# Redesigning a minibinder against a bacterial glutaredoxin domain-containing protein

The target was a bacterial glutaredoxin domain-containing protein.

Target sequence: MSELLYITAEDCHLCEHSRTVLDQLGIERRELNVDSDDAMALAARGIPLSFLPVLTDGERVFAYGRFSAKRLAAELGIS

Starting binder sequence: PLSPAEREFLARQLEFMIHGLEEQKREGASEEDLKWSARRMVRYIATQPEFRLVKEDPEFRARLYSILEYLNEILEGDNEIVEALLEEYPPQ

Backbone model:
């Protein structure tokens, strides 16, 4: 199964908000700092990281910025 | 001149910036959160090499300048990096 990656930065209140949405929906993910080597590799492959946070599987962006539980559940196929 | 792939990537990055900020405002983000996002975007523009290509394309140059003006407004002129970028990318 593809692992979900949650890209964040320090002192990011929006990242804290969207993390609570991920927790609400029970979404497992690996959290990466935007300045980490793994996040830099994502950017090099064309994942846009110009606005944070970002939830991605390394190929597409499922959500970014302030997450909506309803829209994210629909995007991931969670009912 | 920009290649088709370069144009698409730059357009996506600029779209993410605009849409992200507009959505934050629409959803009632605090002034503090907007400033944090603006400072992050200013750093991203200043450090990512793809934005150097913007100078060669009048359309993208104008779009980036508009974004920088908006970021400067959010930051209330209290950011030296955005001020320097505005000087680097003057309007026509």
């Amino acid at each position: 199964m593809s692992e979900l990656l949650y890209i964040t930065a320090e002192d990011c209140h929006l990242c804290e908000h969207s993390r609570t949405v991920l927790d609400q929906l029970g979404i497992e993910r690996r959290e990466l700092n935007v300045d980490s080597d793994d996040a830099m590799a994502l950017a090099a492959r064309g994942i846009p990281l110009s606005f944070l946070p970002v939830l991605t599987d390394g190929e597409r962006v499922f959500a970014y910025g302030r997450f909506s539980a309803k829209r994210l559940a629909a995007e991931l196929g969670i009912s | 001149p920009l290649s088709p792939a370069e144009r698409e990537f730059l357009a996506r990055q600029l779209e993410f910036m605009i849409h992200g900020l507009e959505e934050q405002k629409r959803e009632g983000a605090s002034e503090e959160d907007l400033k944090w996002s603006a400072r992050r975007m200013v750093r991203y523009i200043a450090t990512q090499p793809e934005f150097r290509l913007v100078k060669e394309d009048p359309e993208f140059r104008a779009r980036l300048y508009s974004i920088l003006e908006y970021l400067n407004e959010i930051l209330e002129g209290d950011n030296e990096i955005v001020e320097a970028l505005l000087e680097e990318y003057p309007p026509q």

All structures and changes in binding described here were predicted by a computational model, and none was measured.

## Round 1: Gln13Phe/Glu27Met

Gln13Phe/Glu27Met reduced predicted binding. In the binder's first helix, Phe13 kept a backbone hydrogen bond to target Ser50 and reached Ile47, but could not replace glutamine's side-chain bond to Ser50. In the following loop, Met27 still touched target Arg66, without glutamate's salt bridge. Either polar loss could have been responsible. The starting design remained the incumbent.

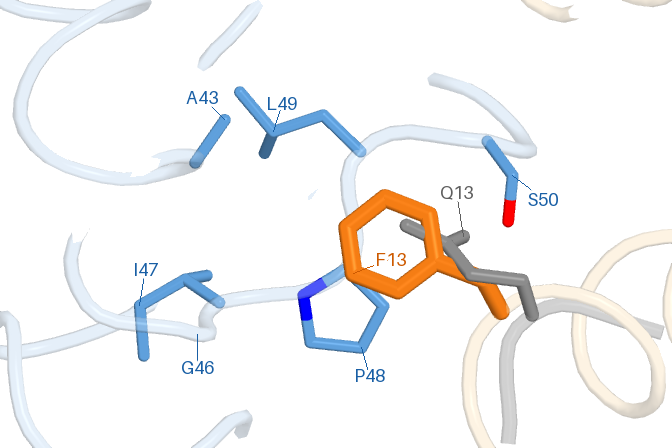
Gln13Phe near target Ala43 and Gly46 through Ser50, with the old side chain gray, the new one orange and target residues blue. In every panel, a dashed line is a polar contact in that particular model; the text counts only contacts that most of the models share.

## Round 2: Met17Val

The modelled interface deteriorated with Met17Val, and the swap was dropped. Methionine had extended from the first helix to rest against target Ser50, which the shorter valine hardly reached. Binder Arg40 also lost its salt bridge to target Asp35. Position 17 seemed to need a long, flexible side chain.

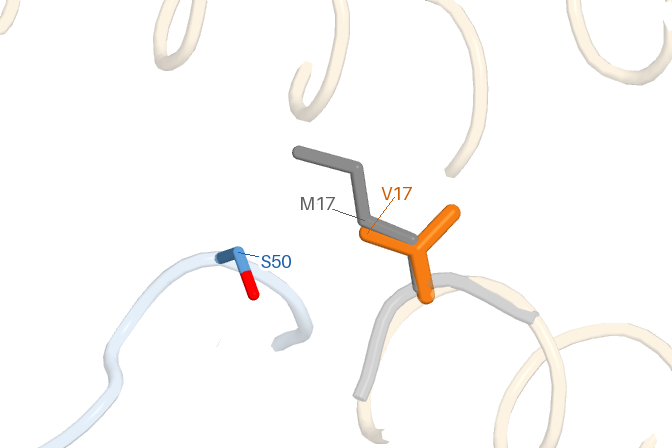
Met17Val beside target Ser50.

## Round 3: Phe16Glu/Glu23Leu

Phe16Glu/Glu23Leu was predicted to be very harmful and was discarded. In the incumbent's first helix, Phe16 lay against target Pro48, Val61 and Tyr64, while Glu23 formed a salt bridge with target Arg71. The variant could not be placed reliably on the target. Putting a charge against a hydrophobic patch was a plausible cause, although removing the salt bridge may have contributed.

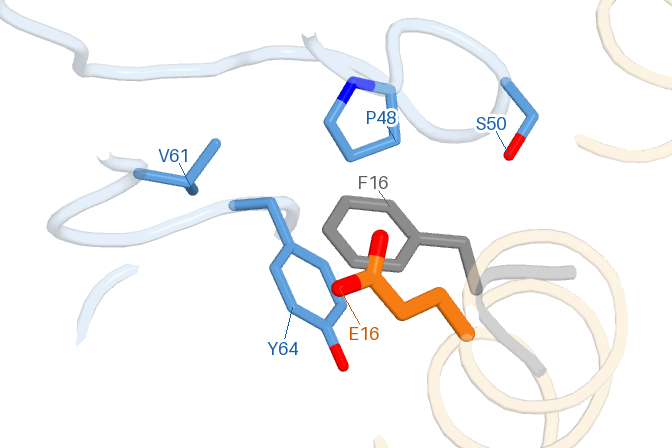
Phe16Glu with target Pro48, Ser50, Val61 and Tyr64.

## Round 4: Met41Trp

Met41Trp sharply reduced predicted binding, so the incumbent stood. Met41, in the second helix, had touched target Phe51, but with tryptophan no dependable binding arrangement emerged. The rigid indole was probably too bulky for a space that methionine could bend into.

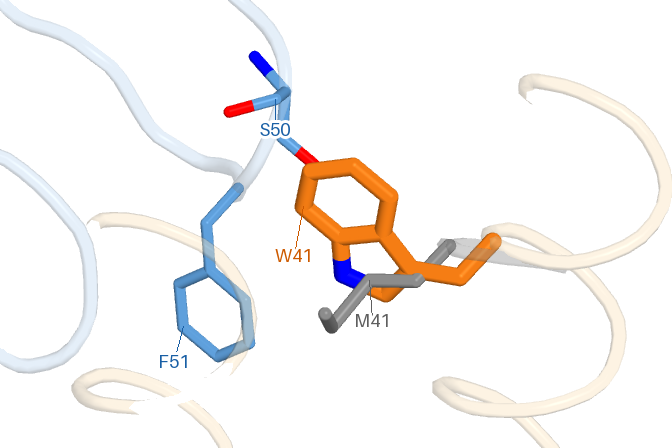
Met41Trp near target Ser50 and Phe51.

## Round 5: Gln13Tyr

Gln13Tyr was predicted to be harmful and was not kept. Tyrosine lay against target Pro48 and Ser50, but glutamine's hydrogen bonds to Ser50 disappeared. Together with round 1, this suggested that hydrogen bonding to this target loop was worth more than added aromatic surface.

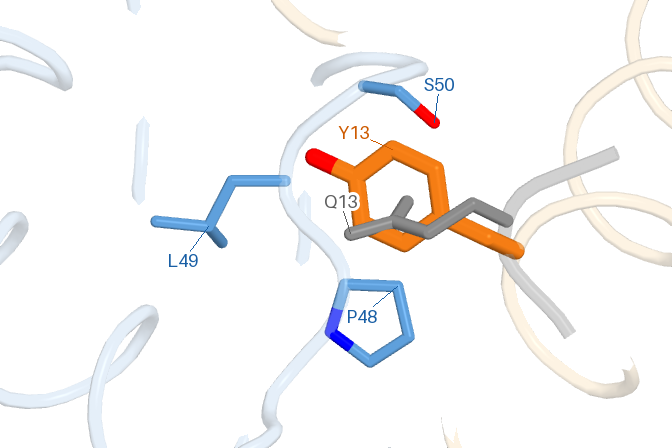
Gln13Tyr beside target Pro48, Leu49 and Ser50.

## Round 6: Gly20Ala/Glu69Arg

With Gly20Ala/Glu69Arg the modelled interface improved, giving a new incumbent. Gly20, in the first helix, had only grazed target Phe51 and Tyr64, whereas alanine's methyl group settled against both rings. Nearby, binder Glu23 gained a hydrogen bond to target Tyr64, and binder Gln13 traded a bond to target Ser50 for one to the Gly46 backbone.

Position 69, in the fourth helix, made no lasting target contact before or after. Alanine, which fills small gaps and favors helices, was therefore the likelier contributor, though neither swap was tested alone.

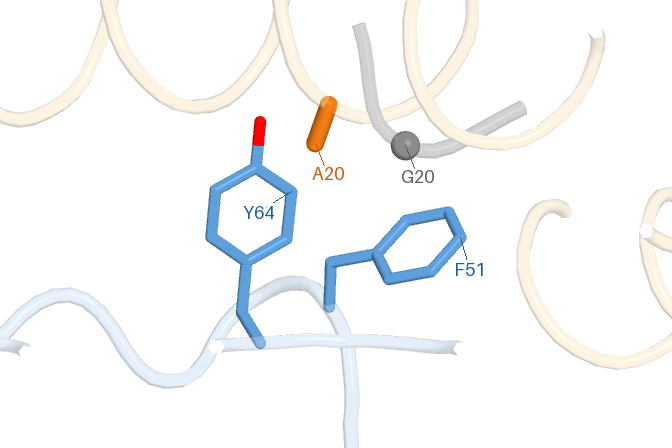
Gly20Ala with target Phe51 and Tyr64.

## Round 7: Phe9Trp

Phe9Trp improved predicted binding and was carried forward. Early in the first helix, phenylalanine had leaned on target Gly46. Tryptophan instead hydrogen-bonded to the backbone of target Ala43. Its indole NH supplied a donor that phenylalanine lacks, which probably explained the gain.

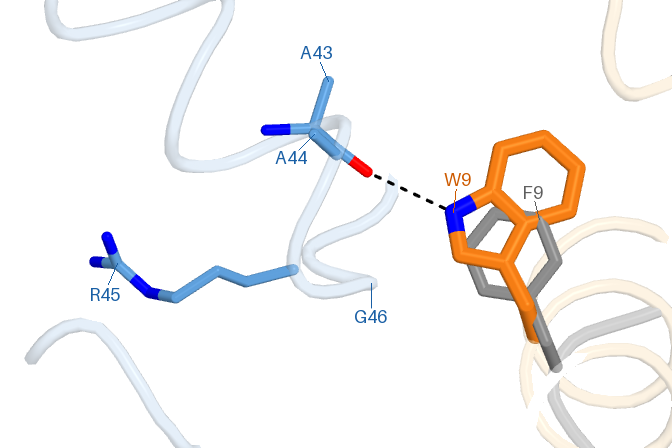
Phe9Trp near target Ala43 through Gly46.

## Round 8: Trp36Glu

Predicted binding was essentially unchanged by Trp36Glu, and the incumbent kept tryptophan. From the second helix, Trp36 had covered target Ala9, Asp11 and Cys12 and bonded to the Asp11 backbone. Glutamate bonded to the backbone of target His13 instead, while binder Arg40 gained hydrogen bonds to the backbones of target Glu10 and Asp11. These polar contacts may have offset the lost aromatic surface.

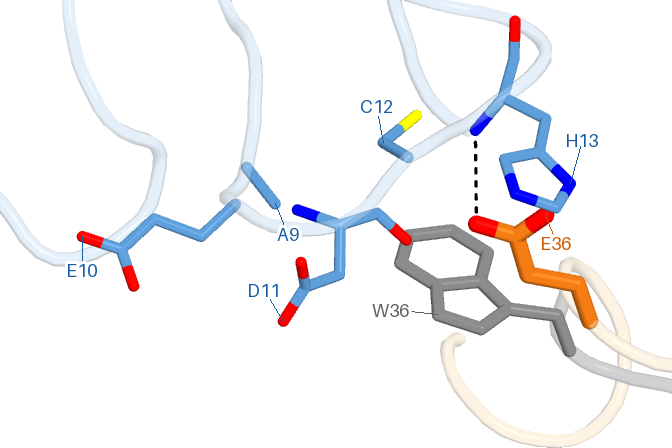
Trp36Glu alongside target Ala9 through His13.

## Round 9: Phe16Val/Glu27Asp

Phe16Val/Glu27Asp made the modelled interface deteriorate and was set aside. Val16 retained contact with target Pro48 and Tyr64 but fell short of Phe51, which the incumbent's phenylalanine reached. Asp27 lost glutamate's salt bridge, by now with target Arg71, and only brushed Arg66. Shortening either side chain could have caused the decline.

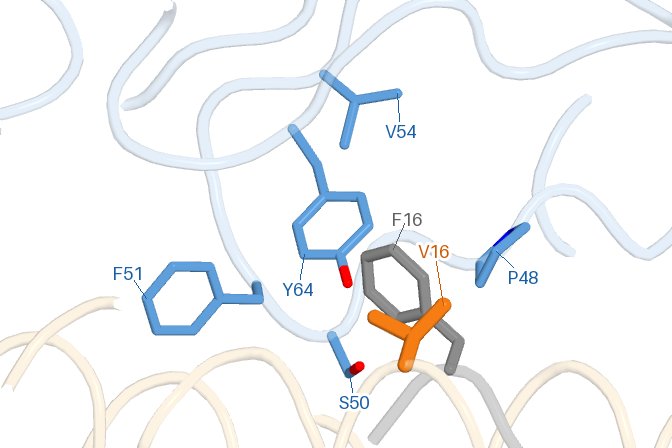
Phe16Val with target Pro48, Ser50, Phe51, Val54 and Tyr64.

## Round 10: Ser37Thr

Ser37Thr reduced predicted binding, so serine stayed. Both residues touched target Phe51 from the second helix, but the surroundings shifted. Despite gains elsewhere, binder Ala20, Glu27 and Arg40 lost their respective contacts with target Tyr64, Arg71 and Leu52. Threonine's extra methyl group may have crowded Phe51 and nudged the binder out of position.

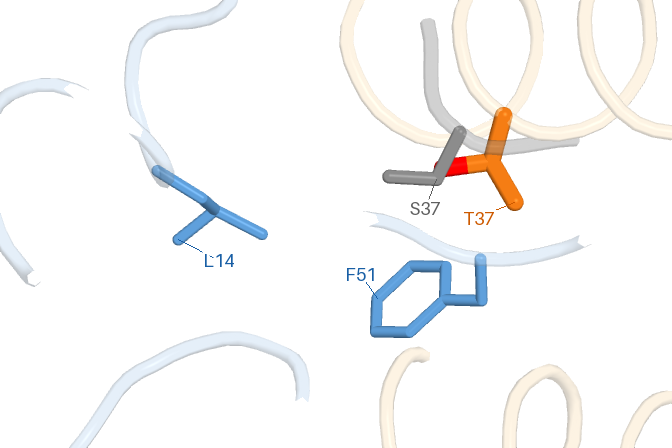
Ser37Thr near target Leu14 and Phe51.

## Round 11: Met17Ile/Ala20Asn

The modelled interface deteriorated severely with Met17Ile/Ala20Asn, and neither swap was kept. Met17 had contacted target Ser50, and Ala20 had fitted against target Phe51 and Tyr64. The variant's placement was too uncertain to assign contacts. Branched isoleucine may have shared valine's difficulty at position 17, and the larger, polar asparagine may have fitted poorly against the rings.

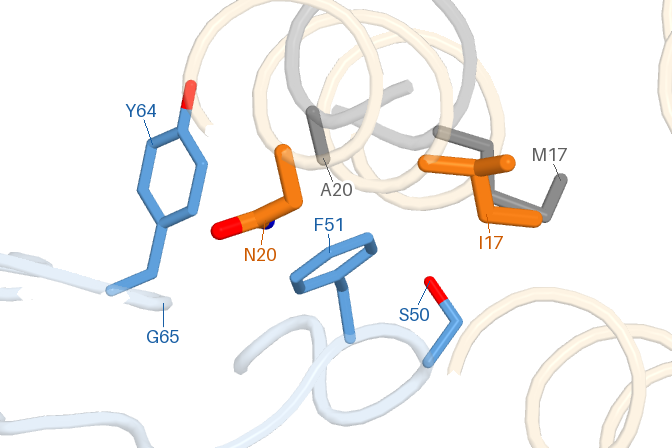
Met17Ile/Ala20Asn, overlaid on the earlier design's pose, with target Ser50, Phe51, Tyr64 and Gly65.

## Round 12: Ala20Gln/Tyr44Glu

Ala20Gln/Tyr44Glu greatly reduced predicted binding, leaving the incumbent in place. Gln20 still touched target Phe51 and Tyr64, but brought a polar amide into an aromatic site. In the second helix, Glu44 kept tyrosine's contact with target Ser50 and lost the one with Leu49. Both swaps put more polar groups near hydrophobic surface, and their effects could not be separated.

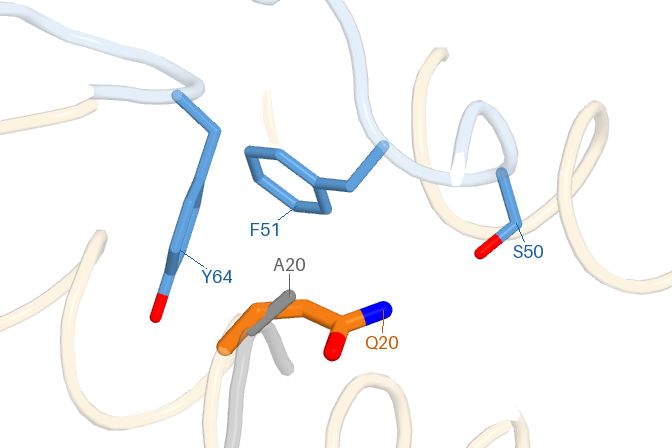
Ala20Gln beside target Ser50, Phe51 and Tyr64.

## Round 13: Arg40His

Arg40His was predicted to be very helpful, and the variant became the incumbent. In the second helix, histidine preserved arginine's contacts with target Val34 and Leu52, added Ser50 and hydrogen-bonded to the Leu49 backbone. A compact polar ring apparently suited this target loop better than a long charged chain. The gain came even though binder Glu23 lost its hydrogen bond to target Tyr64, and binder Glu27 its salt bridge to target Arg71.

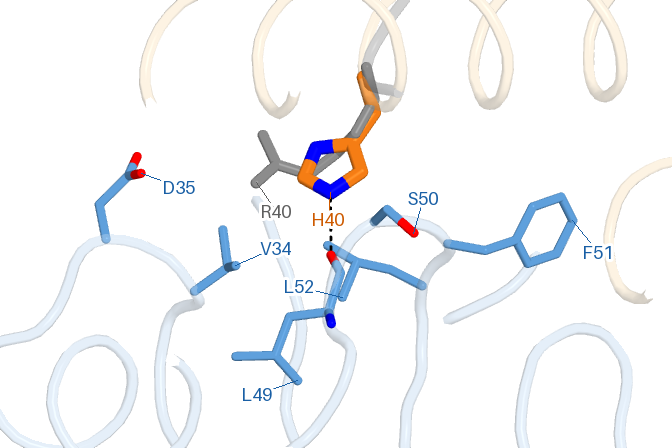
Arg40His with target Val34, Asp35 and Leu49 through Leu52.

## Round 14: Glu32Ala/Tyr44Phe

Glu32Ala/Tyr44Phe was predicted to be harmless, but offered no clear gain and was not adopted. Glu32, in the second helix, had scarcely met target His13, and alanine made no persistent contact. Phe44 maintained tyrosine's contacts with target Leu49 and Ser50 and added Ala43. The ring at position 44 thus appeared to matter more than its hydroxyl.

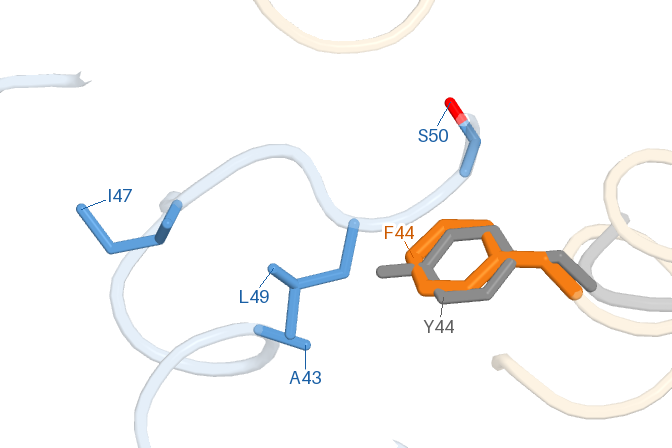
Tyr44Phe near target Ala43, Ile47, Leu49 and Ser50.

## Round 15: Gln13Ile/Glu23Met

Predicted binding was strongly reduced by Gln13Ile/Glu23Met, and the pair was rejected. Gln13 had touched target Pro48 and bonded to the Gly46 backbone, whereas isoleucine held no stable contact. Binder Trp9 and Arg12 also lost their bonds to the backbones of target Ala43 and Gly46, respectively. Position 23 only skimmed target Tyr64 either way, so disruption around position 13 was the more likely cause.

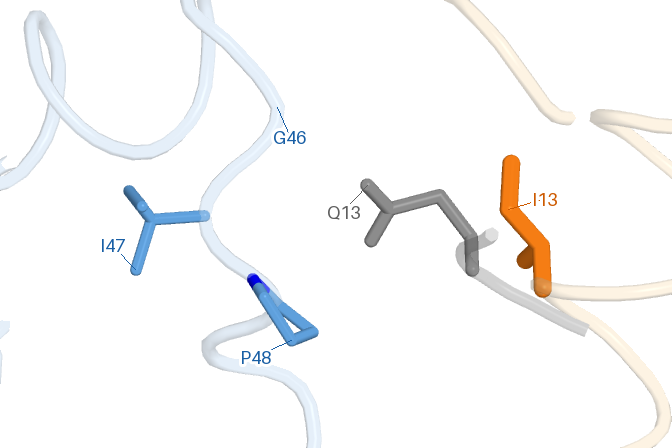
Gln13Ile beside target Gly46, Ile47 and Pro48.

## Round 16: Ala29Ile/Leu34Arg

Ala29Ile/Leu34Arg improved the modelled interface, and both swaps were retained. In the loop after the first helix, Ala29 had not engaged the target, but isoleucine reached target Leu14 and Arg66. Binder His19 gained a hydrogen bond to target Tyr64, while binder Asp33 bonded to target His13 and touched Leu14. Position 34, in the second helix, remained without a regular target partner. The added hydrophobic contact offered the simplest explanation, although an indirect effect of Arg34 could not be excluded.

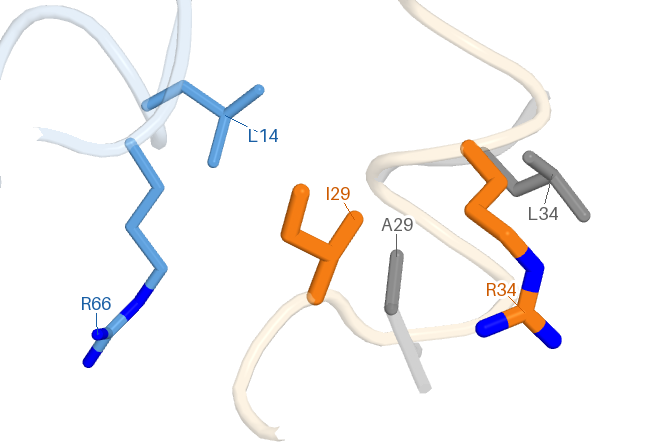
Ala29Ile/Leu34Arg with target Leu14 and Arg66.

## What the target wants from a binder

The best design carried Phe9Trp/Gly20Ala/Ala29Ile/Leu34Arg/Arg40His/Glu69Arg, and its predicted binding was greatly improved over the start.

Final binder sequence: PLSPAEREWLARQLEFMIHALEEQKREGISEEDRKWSARHMVRYIATQPEFRLVKEDPEFRARLYSILRYLNEILEGDNEIVEALLEEYPPQ

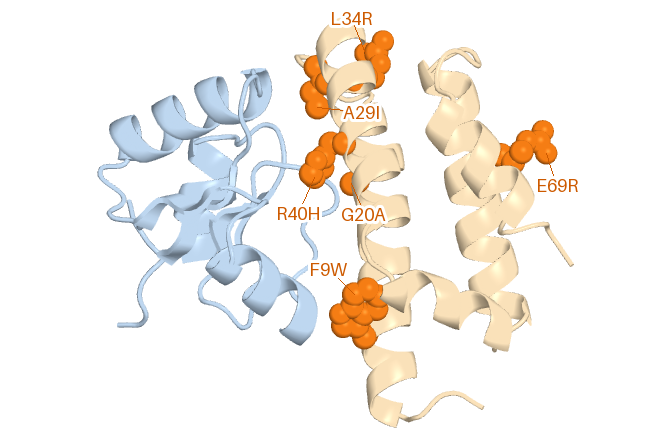
The final complex, with the target pale blue, the binder pale orange and side chains that differ from the start as orange spheres.

The predictions favored a binder that fitted closely around target Pro48, Phe51 and Tyr64. This meant an aromatic ring at binder position 16, flexible methionines at 17 and 41, and small residues at 20 and 37, namely alanine and serine. They also favored hydrogen bonds to exposed target backbone, from binder Trp9 to Ala43, Gln13 to Gly46 and, above all, His40 to Leu49. Paired swaps suggested a ring at binder position 44 and a larger hydrophobic residue at 29, while position 36 accepted either tryptophan or glutamate.

Single swaps argued against extra bulk at binder positions 37 and 41, a short branched residue at 17, and an aromatic replacement for Gln13. Less certainly, because the swaps came in pairs, the predictions also disfavored isoleucine at 13, valine at 16, negative charge at 16 or 44, and larger polar side chains at 20.